Side-chain swaps in a minibinder designed against FlgE

The target was the flagellar biosynthesis protein FlgE from a Gammaproteobacteria bacterium.

Target sequence: MAITPITGTALKGIQRGMQGIHRNAAEIASQGQAGTALPTKDAVRAMVELHQNTLMTTSSLTVFKAADQMIGSLLDIKA

Starting binder sequence: SLMKILLEKLKLIVEHLKEVFETQKKRKGKEAKEILEVIKKNFEELKQDFEIVKKHVDDEDKELVEEIEEEIKELEEEI

This is the structural model for those sequences.
Amino acid sequence: MAITPITGTALKGIQRGMQGIHRNAAEIASQGQAGTALPTKDAVRAMVELHQNTLMTTSSLTVFKAADQMIGSLLDIKA
Amino acid sequence: SLMKILLEKLKLIVEHLKEVFETQKKRKGKEAKEILEVIKKNFEELKQDFEIVKKHVDDEDKELVEEIEEEIKELEEEI
């Protein structure tokens, strides 16, 4: 059960996405703590990046699960 | 609010991490261990982000915070 190129790429996507989310969360919390109700240019950017990074993370997790299931099915066939 | 959006993203990611962890925990071998290491690292980053978000949560979102805390605790016990 070797890590395939697809599962390896998915794992990198998860890690990269979570790193971005960590940065975005810190940025958004900092601006929310400032107490302004109006979004700043940096807050809008952080929200867009948060959405993109979340999509990368969740899509990568979904791809990983699909690829892992295909590998498991191939192993069952050989058994 | 931005904090609610962050909470929803974090909850979704925790659920995906838990699913991957449970499938890989049932498998033995070096690949499963490597995958679990990636999941653990992303889980630690998620916990840090969750702690930041908790500081800014309204009463409306406390039930969601409790759900995420429970999921985090469950995954911690499995690790």

All structures and binding outcomes were computed predictions, and none was tested by experiment.

The first variant, L2P with L17K, was predicted to leave binding about the same, although the binder adopted a different pose. Position 2, in the binder's first helix, moved from target I28 and M47 to target R45, and position 17 lost its contact with target L61. The changed pose made the individual swaps hard to judge. The starting design remained the incumbent, the best so far.

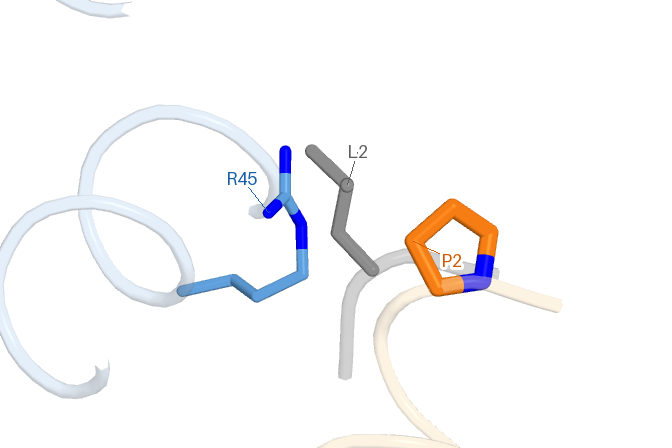
L2P near target R45, with the old binder laid onto the new pose, the old side chain gray, the new one orange and target residues blue. Here and below, any dashes link polar atoms that lie close in one sampled model; the text goes by what most predictions agree on, which may be fewer bonds.

Together, I13M and H56P were predicted to destabilize the complex severely, and no reliable pose emerged. I13 had rested against target M18 and T57, and H56, in the second helix, against target Q33. Proline may have disrupted that helix, or methionine may have fitted poorly. Neither was kept.

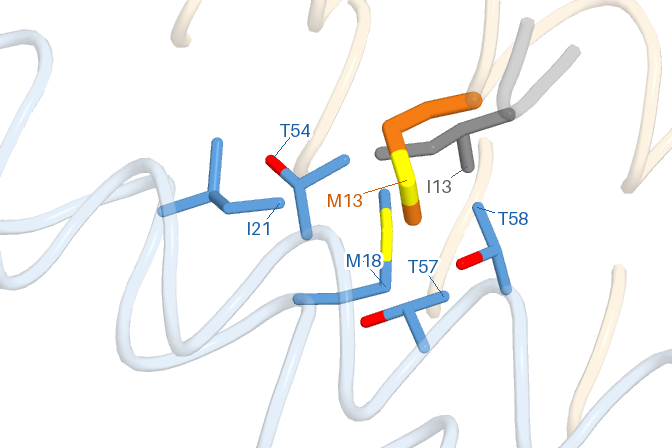
I13M with target M18, I21, T54, T57 and T58.

H16E with E45V was predicted to improve binding. In the first helix, E16 gave up histidine's contact with target T58, kept target L61 and formed a salt bridge with target K65. In the second, V45 packed against target M18 and H22, where glutamate had only grazed M18 and Q19. Binder N42 also reached target Q15. Charge pairing and nonpolar packing were both plausible contributors, and this variant became the incumbent.

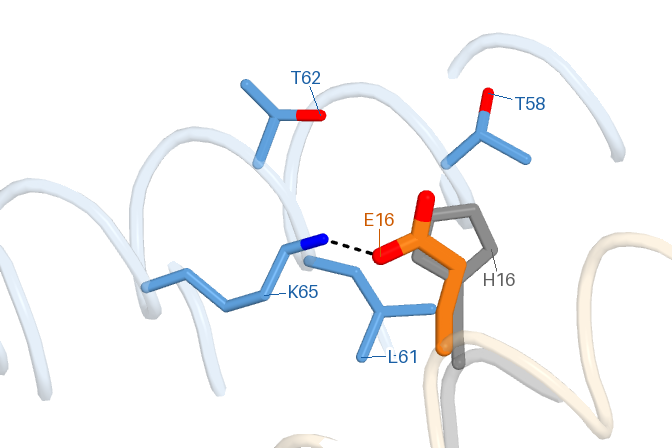
H16E with target T58, L61, T62 and K65.

Combining E16I, V45E and D49E was predicted to impair binding sharply, leaving no dependable pose. Isoleucine could not form the salt bridge with target K65, and glutamate returned a charge to the vicinity of target M18. The longer acid at 49 may also have spoiled the hydrogen bond from D49 to target H22. All were discarded.

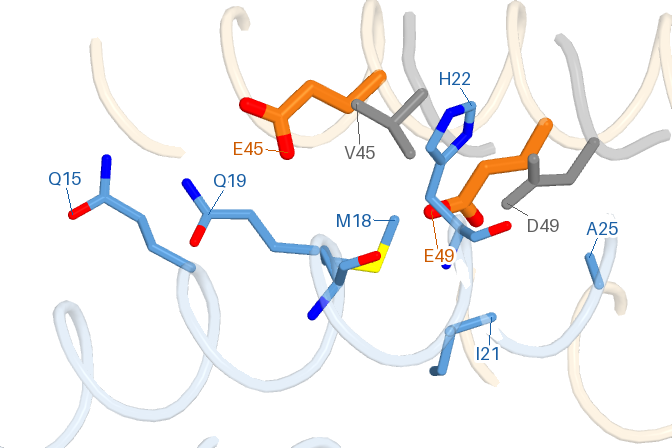
D49E and V45E with target Q15, M18, Q19, I21, H22 and A25.

L17W alone was predicted to destabilize the complex. Leucine had only brushed target L61, whereas tryptophan packed against both L61 and target I14, and binder L46 gained target M18. However, hydrogen bonds were lost from binder Q24 to target D68 and from binder E31 to the backbone of target A2. The bulky ring may have displaced that end of the binder, and leucine stayed.

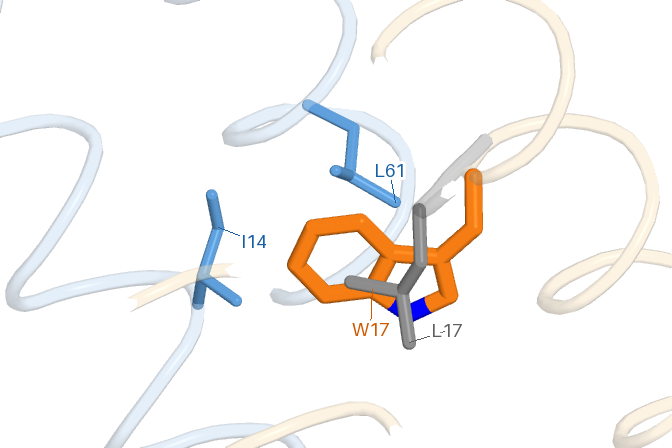
L17W with target I14 and L61.

For Q24N, the prediction was a severe impairment of binding, with no trustworthy pose. Q24, late in the first helix, had hydrogen-bonded to target D68. Asparagine offers the same amide on a chain one carbon shorter, which suggested that reach mattered here. Glutamine was retained.

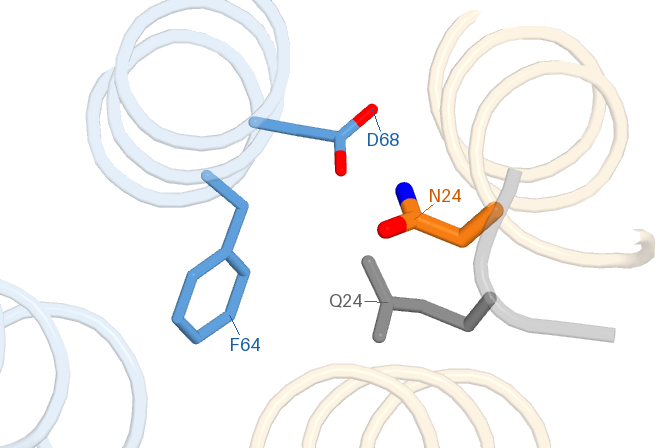
Q24N with target F64 and D68.

The swap N42Q was predicted to stabilize the complex. From the second helix, glutamine kept contact with target Q15 and M18 but let go of target I14, while binder L12 gained target T58. The longer side chain may have let the helices settle more favorably, although the contacts did not establish why. This variant became the incumbent.

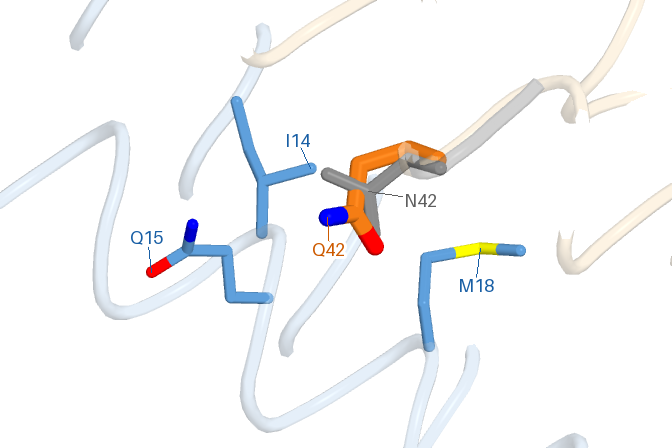
N42Q with target I14, Q15 and M18.

With I13V, binding was predicted to be impaired. Valine still met target M18 and T57, but neighboring binder L12 lost target T58. Removing one carbon probably left this nonpolar site less well filled, so isoleucine remained.

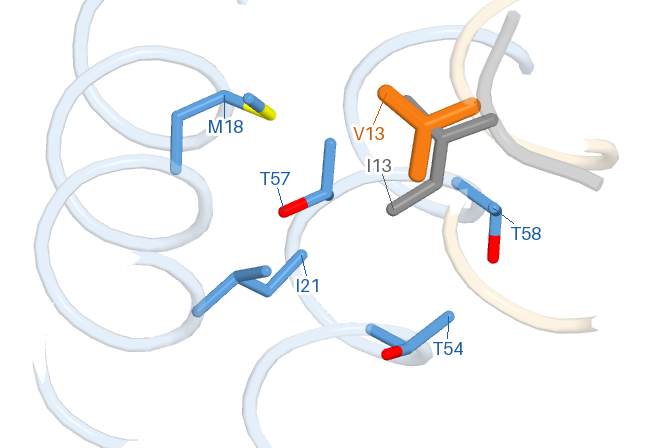
I13V with target M18, I21, T54, T57 and T58.

L2A, I35T and V45L were jointly predicted to improve binding. Leucine at 45 added target Q19 to valine's contacts with M18 and H22. Threonine at 35, also in the second helix, kept target F64 and exchanged target I3 for L11. Alanine at 2 largely withdrew from target I28 and M47. Elsewhere, binder E31 gained a hydrogen bond to target T4 but left target M1, and binder H56 left target A29. Fuller packing at 45 was a possible cause, but no swap was isolated, and all three entered the incumbent.

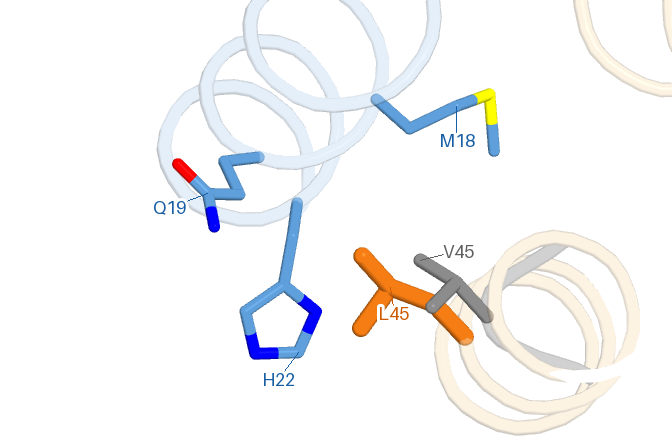
V45L with target M18, Q19 and H22.

L6I with E16F produced no appreciable change in predicted binding. In the first helix, I6 kept target I28 and L50 but lost target A25, as did binder D49. F16 gave up the salt bridge to target K65 and packed against target T58 and L61, so aromatic packing may have compensated for the charge pair. The incumbent stood.

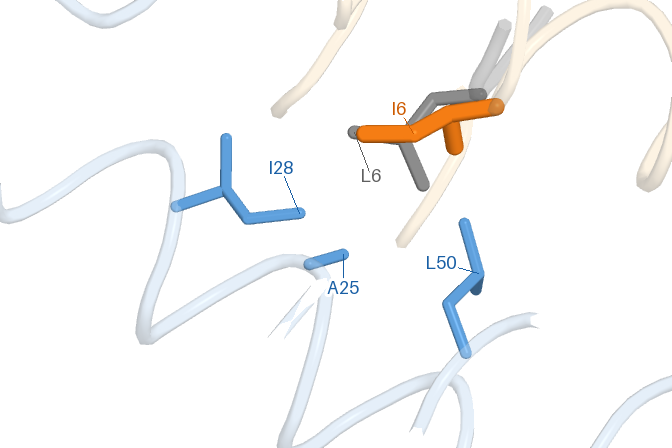
L6I with target A25, I28 and L50.

Pairing L6I with L12F was likewise predicted to leave stability about the same. This time I6 kept target A25, I28 and L50, and F12 met target T58 as leucine had. Binder E19 gained packing with target K65 and binder I52 with target A26, while binder D49 lost target A25. Both swapped positions appeared to tolerate another hydrophobic shape, but neither swap was adopted.

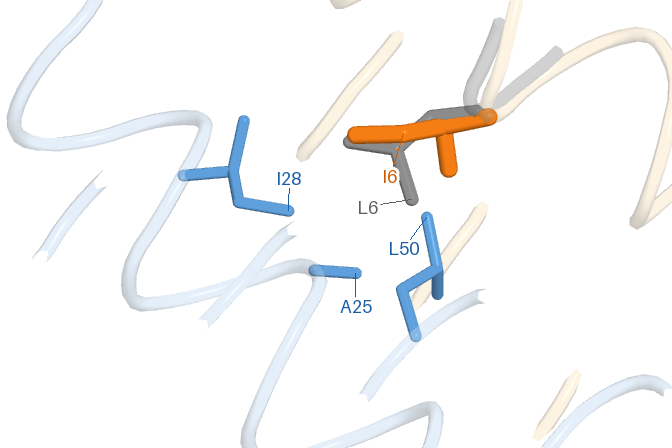
L6I with target A25, I28 and L50.

The binder swaps E15K and L75F were predicted to stabilize the complex. Neither position, in the first and third helices respectively, touched the target consistently before or after. Binder V20 gained target L61 and binder H56 regained target A29, while binder E31 lost its hydrogen bond to target T4. The contacts did not explain the gain, which may have arisen indirectly through the binder's fold or charge. Both swaps were carried forward.

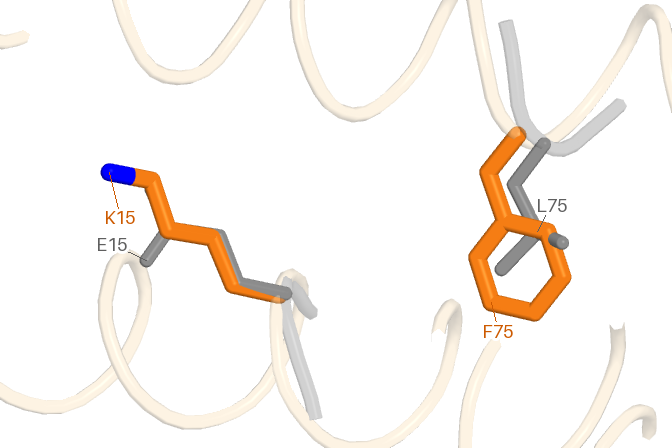
E15K and L75F, with no target residue close enough to be drawn.

Predicted binding was essentially unchanged by V38I with I52L, both in the second helix. I38 added target L11 to valine's contact with Q15. L52 packed against target A26 and A29, where isoleucine had lightly touched H22, A25 and A29. The extra packing brought no evident benefit, and the incumbent was kept.

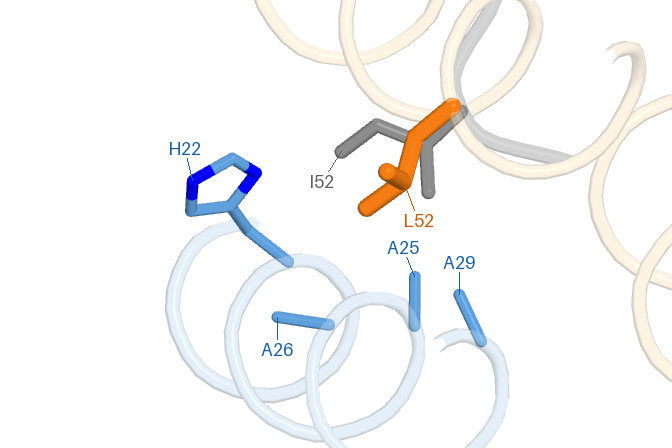
I52L with target H22, A25, A26 and A29.

A variant carrying Q42V and H56R was predicted to impair binding. V42 added target I14 to Q15 and M18, and R56 retained target A29 and Q33. Binder L45 gained target Q19, but binder V20 lost target L61 and binder L46 lost target M18. Those nonpolar losses may have outweighed the gains, though neither swap could be singled out. Both were dropped.

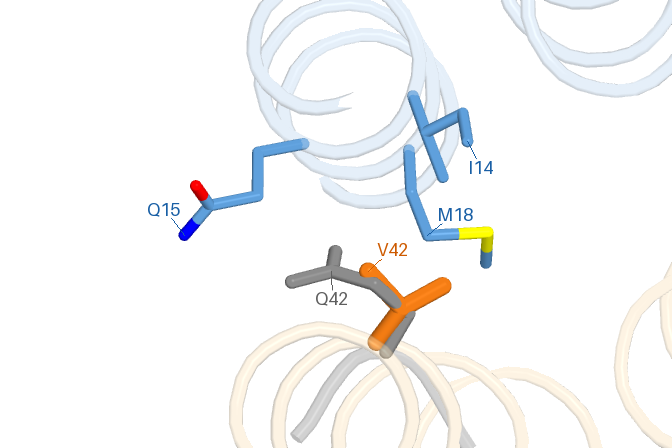
Q42V with target I14, Q15 and M18.

A2W with H56I was predicted to destabilize the complex greatly. Tryptophan touched target M47, as alanine did in the incumbent, but binder M3 lost target I28 and binder I5 lost target M47. Isoleucine at 56 kept target A29 and lost Q33. The large ring may have lifted the start of the first helix, or the loss of histidine may have been costly. The incumbent was unchanged.

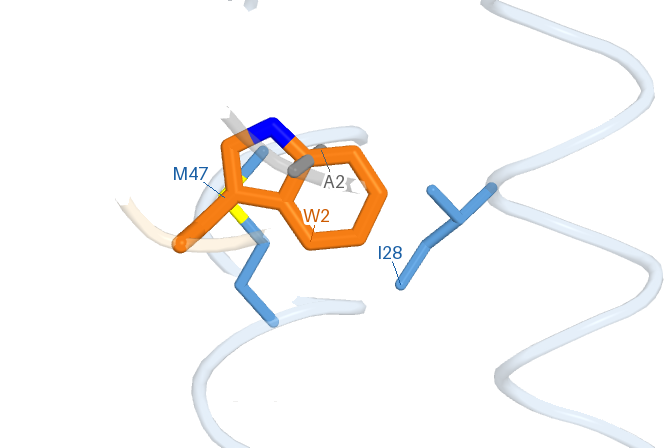
A2W with target I28 and M47.

A2M and E19F together had little effect on predicted stability. The flexible methionine reached target I28 and A43 as well as M47. In the same helix, F19 replaced a salt bridge to target K65 with packing against that lysine. The effects may have been small or may have cancelled, and neither swap was retained.

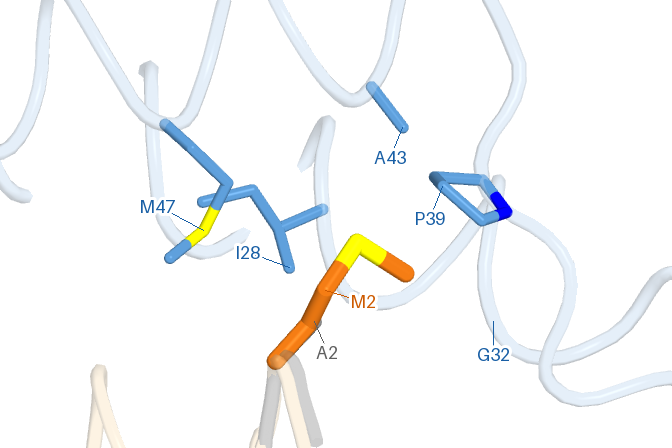
A2M with target I28, G32, P39, A43 and M47.

L12I, E22K and E31K were predicted to leave binding about level with the incumbent. Position 12 loosened its contact with target T58, and position 22 stayed clear of the target. K31 packed against target T4, where glutamate had skimmed target A2, I3 and T4. Binder E16 lost its salt bridge to target K65, again suggesting that this pair was not essential. The swaps were not kept.

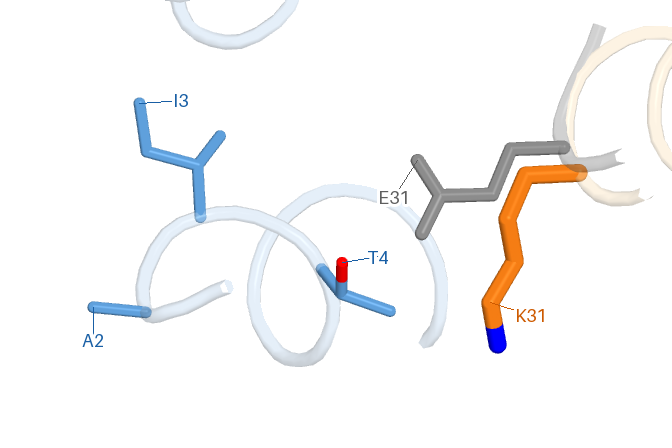
E31K with target A2, I3 and T4.

The best design overall was the variant that introduced E15K and L75F. It differed from the start by L2A, E15K, H16E, I35T, N42Q, E45L and L75F, and was predicted to bind far better, with a confidently modelled interface.

Final binder sequence: SAMKILLEKLKLIVKELKEVFETQKKRKGKEAKETLEVIKKQFELLKQDFEIVKKHVDDEDKELVEEIEEEIKEFEEEI

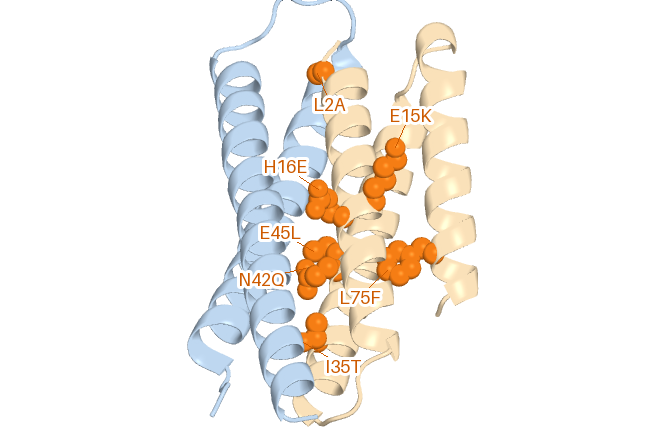
The whole final complex, with the target pale blue, the binder pale orange and side chains that differ from the start as orange spheres.

The predictions favored a binder that laid two helices along a largely nonpolar target surface. The first needed hydrophobic side chains: M3 against target I28, L6 against target A25 and L50, I13 against target M18 and T57, and L17 and V20 against target L61. In the second, the favored arrangement placed Q42, L45 and L46 around target M18, with T35 against target L11 and F64.

Polar contacts flanked this packing. Binder Q24 and R27 engaged target D68, and binder D49 hydrogen-bonded to target H22. Binder E16 and E19 paired with target K65, although phenylalanine was tolerated at each position in combined variants. The clearest single-swap preferences were for glutamine over asparagine at binder positions 24 and 42, and isoleucine over valine at 13.

The predictions argued against shortening binder residues 13 or 24 and against tryptophan at 17. Tryptophan at 2 and replacements of H56 also called for caution, though they appeared only alongside other swaps. Additional contacts did not reliably improve predicted binding, particularly when they came at the expense of existing ones.